Shaping a minibinder for an ester cyclase

The target is an ester cyclase from Oxalobacteraceae, possibly one domain of a larger protein. Its site combines exposed helices with neighboring loops, offering both nonpolar and charged side chains.

Target sequence: MRAIDNVARNKAVVRKLYEECFNQANLALLDELIAPDFVGSKGEQGPREFAATVVSVQTGFPGVQFRIEDLFGEGDRIAVRWTFTAAHGGPFAGVPPSNVQVTQQGNVIYQLRDGQIIRAWLQLDRLGVLQQIGVMPPSFAAPRPVAVAA

The starting binder is a helical protein of 93 residues: SRRLAALGYSLEELMEEFLTELPALEKRAKELAKEYKDADDDDERDEVELEMAEFVEEAFDFYEEYFPVFHGDEELAKRFNERSYEVYDILFN

Here is the predicted structure of the unmutated complex.
Amino acid sequence: MRAIDNVARNKAVVRKLYEECFNQANLALLDELIAPDFVGSKGEQGPREFAATVVSVQTGFPGVQFRIEDLFGEGDRIAVRWTFTAAHGGPFAGVPPSNVQVTQQGNVIYQLRDGQIIRAWLQLDRLGVLQQIGVMPPSFAAPRPVAVAA
Amino acid sequence: SRRLAALGYSLEELMEEFLTELPALEKRAKELAKEYKDADDDDERDEVELEMAEFVEEAFDFYEEYFPVFHGDEELAKRFNERSYEVYDILFN
């Protein structure tokens, strides 16, 4: 049982997830990194359902490279803030490829057990991606400019 | 959906289920597009825009449940993507 270096070990698992699994399209690593009893933010269960989300992004944005902007942890939790910039080169959310460059940011808390991810809480701006690839008007759902009081 | 694929339903049966559920989304898209066009002032229009944004998120979640099912079959993926795109076209155009 290793208690002393759990944060360092867990950071390495999360870093491997992005740098080796996602960025190199090596989905076979998910069986190593994701626990069989994993549950995701939207109820995804296990490594196979985790993989489906990654495949969706990789299909819509071929060659996508996630950059880790922040990575820190406490206890069995690791927080990561990532970004990517990629061309919309494949179908995504039903939208045909537009070849527009897209920038996306995500914030995720991972919970780990014995070097495997058992929970993920992801937050990202989905509508922002759809706006960038031209599905909805740029001003749609955006806050209206604040009027200057006279 | 992923759930039905896990239960052993064929790809063809899953496509039929997708196509059976899709008309409800299309109907709602048409209703929202009409409400947007018919809005009488900026407050009403803003309310409809928020409903349209919420609908787009719901449609996204619905498509993501089916995308992995059809991803590995070129013809089914093409049909899935085309039908999914039509909903956005109805909503915004």

All structures and outcomes here are computed rather than measured, so read every effect on binding as a prediction. Each step makes several swaps in the parent, the best design so far, and they are carried forward only if the variant surpasses it. Residues belong to the binder unless marked as the target's.

What do F60S and E64P do in helix 3? F60 rests on the target's F92, A93 and R126, and E64 hydrogen-bonds to target S56.

Result: The pair is expected to reduce affinity. S60 keeps only target R126, and P64 has no steady partner. Lost nonpolar surface and a proline that strains the helix are both plausible causes.

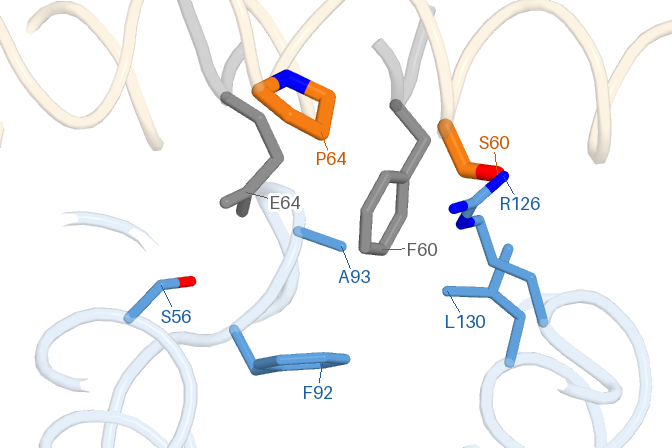
F60S and E64P near target S56, F92, A93 and R126, with old side chains gray, new ones orange and target residues blue. The close-ups each come from a single predicted structure, whose polar contacts are dashed; the description keeps to bonds found in a majority of the models.

How do E49K and F60Y fare? E49 lies against target F140, while F60 meets target F92, A93 and R126.

Result: This variant is far superior by the score and becomes the parent. K49 still touches target F140, and Y60 adds target L130 to the old contacts. Elsewhere, R2 gains a salt bridge to target E49, and Y63 reaches target A93 and G94, though a few other contacts go. Broader packing may help, but neither swap can be credited alone.

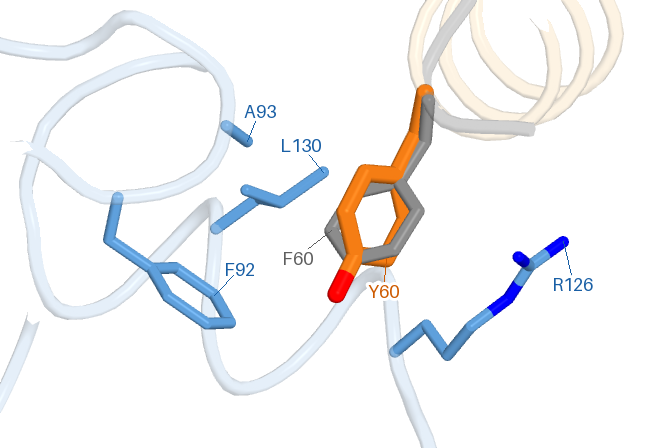
F60Y beside target F92, A93, R126 and L130.

What follows from R3N, E57D and Y85F? R3 has no steady contact, E57 pairs with target R126 and touches target L127, and Y85 covers the target's G94, V95 and P96.

Result: The combination is computed to be unfavorable. F85 covers the same loop, and D57 forms salt bridges with target K42 and R126 but leaves target L127. N3 now touches target E49, while R2 loses its salt bridge there. These losses may outweigh the new pairing.

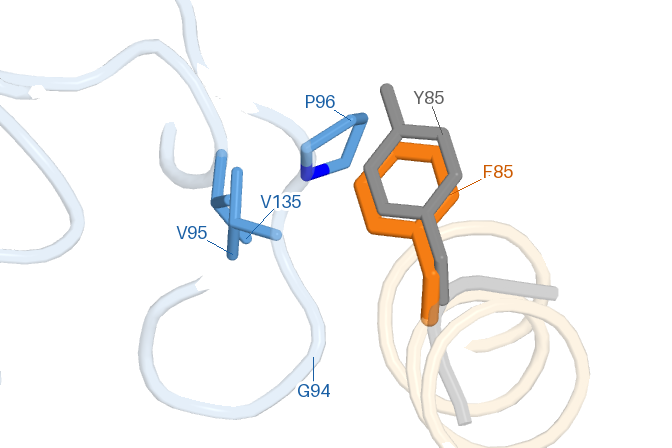
Y85F with target G94, V95, P96 and V135.

What happens with L50M, E57R and Y85R? L50 makes no lasting target contact, E57 sits by target R126 and L127, and Y85 lies along target G94 to P96.

Result: The step is predicted to be severely damaging. The binder has no reliable modeled placement, so new contacts cannot be read. One likely problem is that R57 puts a positive charge where an acid paired with the target's arginine.

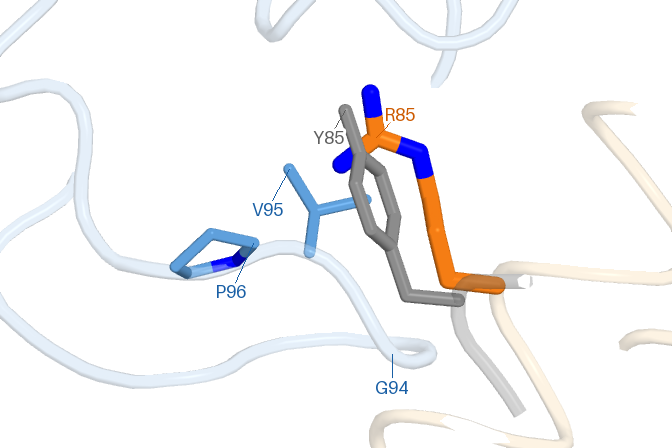
Y85R with target G94, V95 and P96.

Where do R3N, A6R and Y60L lead? Neither R3 nor A6 steadily touches the target, and Y60 contacts target F92, A93, R126 and L130.

Result: These swaps are expected to enhance affinity, and all three enter the parent. R6 forms a salt bridge with target E49, hydrogen-bonds to the backbone of target G43 and lies against target Q45. N3 has no steady partner, and L60 retains target R126 and L130. E64 trades its bond to target S56 for salt bridges with target K42 and R126. The added charge pairing is a plausible source of the gain.

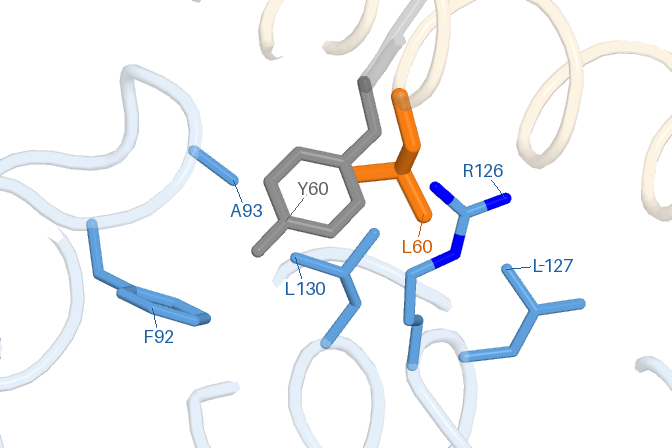
Y60L among target F92, A93, R126, L127 and L130.

What is the effect of M52L and Y88V? M52 touches target F140, and Y88 spans target V95, L130 and V135.

Result: Predicted affinity is greatly reduced. L52 leaves target F140 and only grazes target P137. V88 touches target G94, V95 and V135 but misses target L130. Both side chains probably fill their nonpolar patches less well.

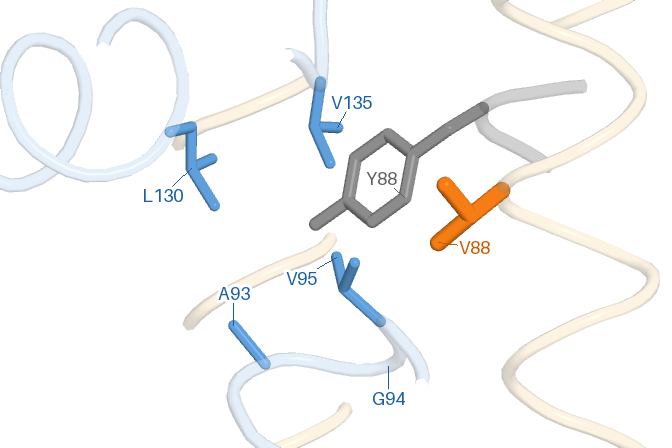
Y88V near target A93, V95, L130 and V135.

How does the binder respond to Y63F, F67A and F92W? Y63 touches target A93 and G94, hydrogen-bonding to the latter's backbone. F67 rests on target V55 and S56, and F92 on target M136, P137 and F140.

Result: By the score, this variant is far inferior. F63 lacks the bonding hydroxyl and scarcely reaches target A93, and A67 has no steady contact. W92 keeps the old partners and adds a backbone hydrogen bond to target V135, which suggests the cost may lie at the other two positions.

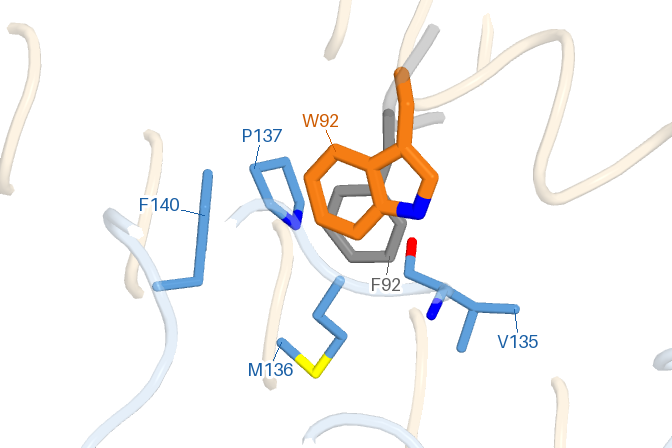
F92W against target V135, M136, P137 and F140.

What comes of Y36L, M52I and D89Q? Y36 and M52 both lean on target F140, while D89 has no steady partner.

Result: The set is predicted to be advantageous and is carried forward. L36 and I52 still touch target F140, Q89 makes no lasting contact, and N81 loses target G94. The contacts do not explain the gain, though a closer fit around the target's ring is possible.

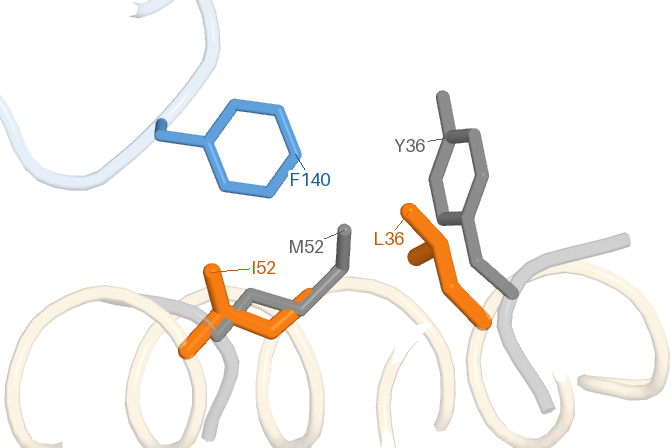
Y36L and M52I around target F140.

How do K49R, L60F and F92Y compare with the parent? K49 touches target F140, L60 meets target R126 and L130, and F92 lies on target M136, P137 and F140.

Result: They are computed to be unfavorable together. F60 adds target F92 and A93, R49 hydrogen-bonds to the backbone of target P137, and Y92 bonds to that of target V135 and M136. However, positions 49, 52 and 92 all lose target F140. The new hydrogen bonds may be poor compensation for uncovering that ring.

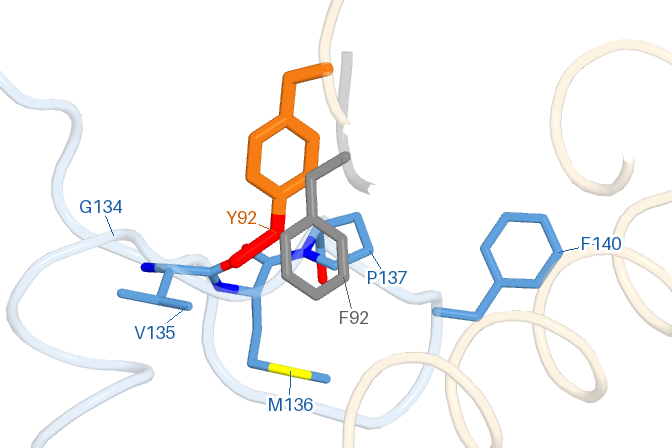
F92Y beside target V135, M136, P137 and F140.

What do R6Y, L60I and Y85D bring? R6 engages target G43, Q45 and E49, L60 touches target R126 and L130, and Y85 covers target G94 to P96.

Result: Affinity is expected to fall. I60 adds target A93, but Y6 has no steady partner and R2 also loses target E49. D85 touches target P96 and forms a backbone hydrogen bond with target G94, while leaving target V95. Lost salt bridges and thinner loop coverage could each contribute.

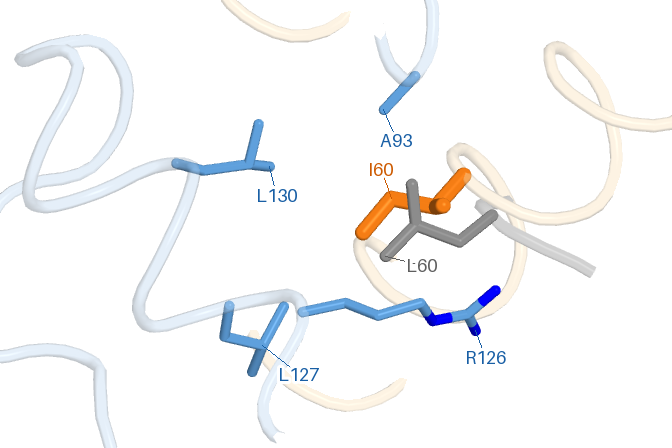
L60I near target A93, R126, L127 and L130.

What about A53R, D61E and F92Q? A53 just brushes target L127, M136 and A141. D61 pairs with target K42 and R126, and F92 sits on target M136, P137 and F140.

Result: The outcome is computed to be strongly unfavorable. R53 reaches target L127 and A142, but E61 loses both salt bridges. Q92 gives up the nonpolar patch for a backbone hydrogen bond to target G134, and R2 loses target E49. Charge pairing and packing both appear to suffer, and even a like-charged swap need not preserve a salt bridge.

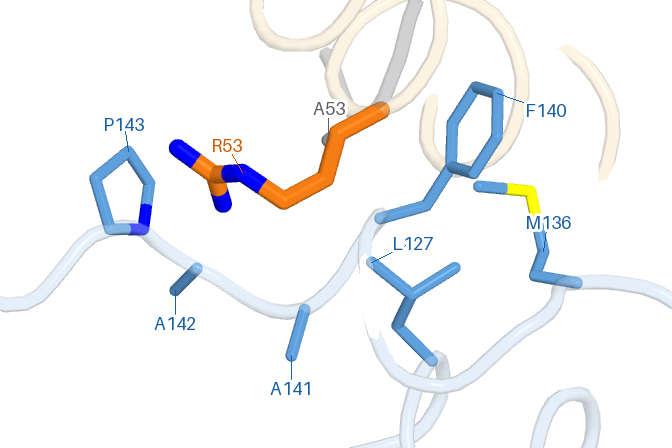
A53R near target L127, M136, A141 and A142.

How do S84L and Y85R play out in helix 4? S84 only skims target G94, and Y85 lies across target G94, V95 and P96.

Result: This pair is predicted to be highly damaging. L84 settles against target G94, but R85 keeps only target P96. A flexible, charged chain probably covers this loop less well than a flat ring, although the leucine could also be responsible.

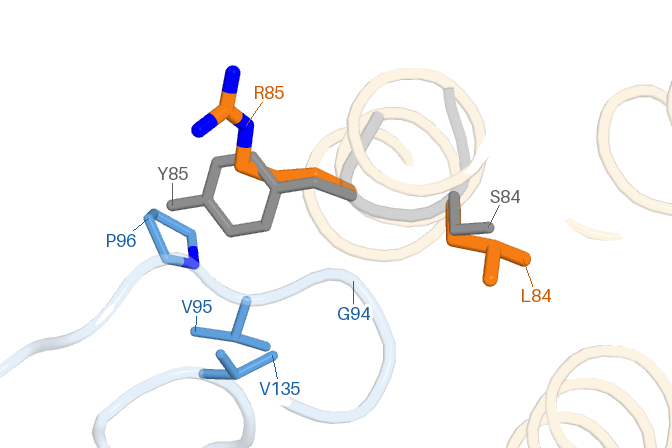
Y85R and S84L by target G94, V95 and P96.

What changes with K49E, L60A and F92L? K49 touches target F140, L60 meets target R126 and L130, and F92 contacts target M136, P137 and F140.

Result: The variant is inferior by the score. E49 keeps target F140 and hydrogen-bonds to target S139, but A60 hardly reaches its neighbors and L92 touches only target V135. L36 and I52 also lose target F140. The smaller side chains seem to leave the nonpolar surface underfilled.

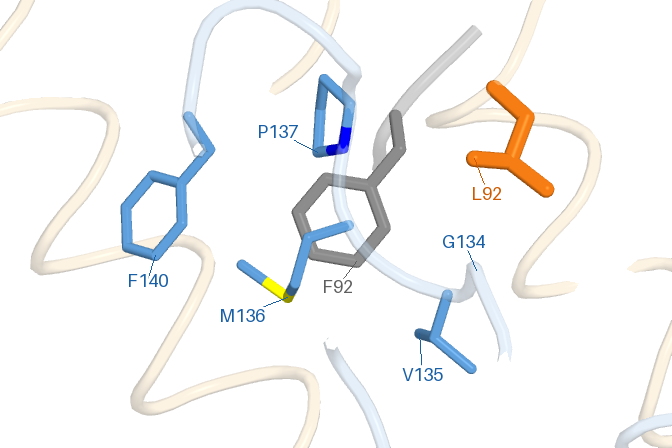
F92L with target V135, M136, P137 and F140.

What do V56M and F92D yield? V56 rests on target L127, and F92 on target M136, P137 and F140.

Result: Together they are expected to reduce affinity. M56 shifts to target M136, and D92 has no steady contact. A short, charged side chain is likely a poor match for this greasy loop.

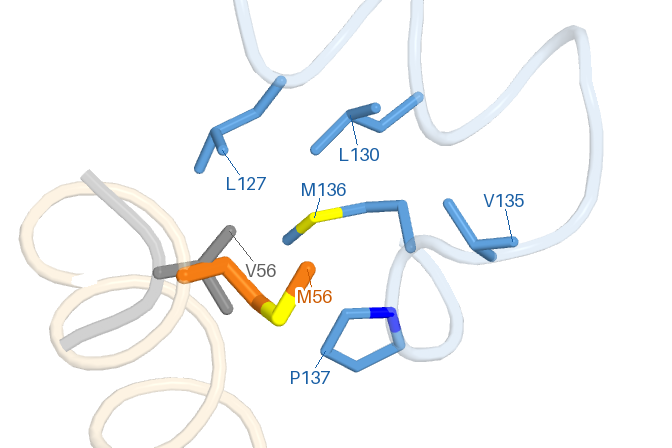
V56M among target L127, L130, V135 and M136.

How does the design take Y63I and E64R? In this parent Y63 only grazes target A93, while E64 forms salt bridges with target K42 and R126.

Result: The swaps are computed to be very unfavorable, and the binder's position on the target becomes uncertain. Repulsion between R64 and the target's two basic residues is a reasonable inference, echoing E57R, though neither reversal is tested alone.

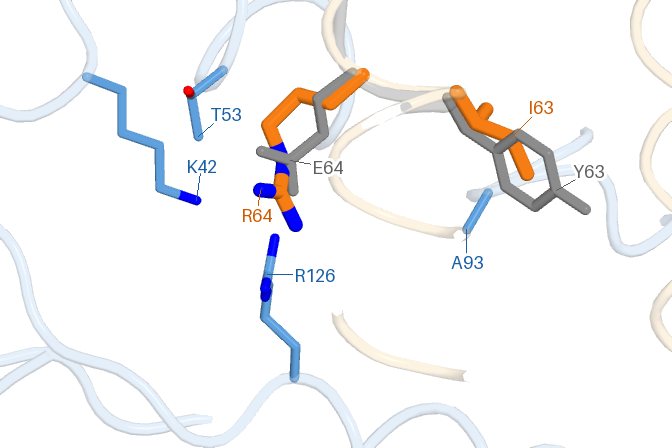
E64R and Y63I, overlaid on the parent's pose, near target K42, T53, A93 and R126.

What is the consequence of L60M and F67L? L60 touches target R126 and L130, and F67 lies on target V55 and S56.

Result: A large drop in affinity is predicted. M60 adds target A93, but L67 loses target V55. Farther away, R2 loses its salt bridge to target E49, and R6 lets go of target G43 and Q45. Removing the ring at 67 may disturb how the whole binder sits.

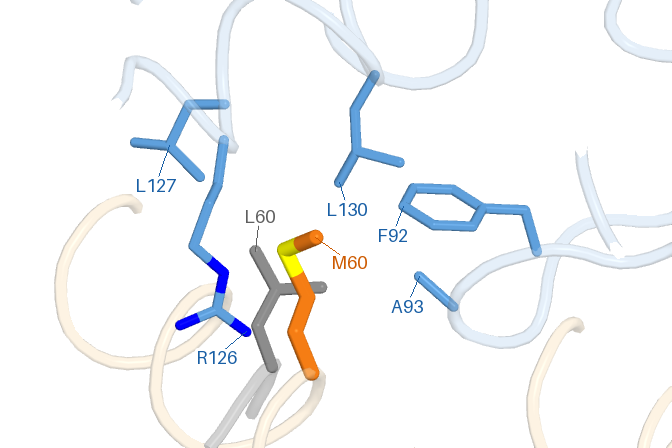
L60M beside target F92, A93, R126 and L130.

The best design overall is the parent formed by Y36L, M52I and D89Q. It is far superior to the start by the score, and its interface is predicted with confidence. Relative to the start, it carries R3N, A6R, Y36L, E49K, M52I, F60L and D89Q.

Final sequence: SRNLARLGYSLEELMEEFLTELPALEKRAKELAKELKDADDDDERDEVKLEIAEFVEEALDFYEEYFPVFHGDEELAKRFNERSYEVYQILFN

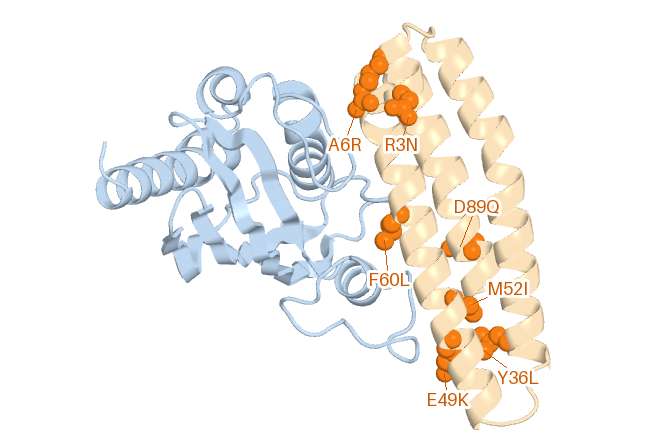
The final complex, with the target pale blue, the binder pale orange and side chains that differ from the start as orange spheres.

What does this target want from a binder? Because the swaps come in groups, the preference at any one position is an inference. The predictions favor matched charges: arginines at 2 and 6 facing target E49 and the nearby backbone, with E57, D61 and E64 facing the basic patch of target K42 and R126.

They also favor well-covered nonpolar surfaces. L36, I52, F92 and the chain of K49 surround target F140, while V56 and L60 meet target L127 and L130. Aromatic side chains appear to suit the rest, with F67 on target V55 and S56, Y85 along target G94 to P96, and Y88 across target V95, L130 and V135.

The predictions argue against positive charge at 57 or 64, very small residues at 60, and giving up the rings at 67, 85 or 88. Every variant replacing F92 fares worse, so phenylalanine is the favored choice there. Avoid trading an established salt bridge or the packing around target F140 for an extra hydrogen bond.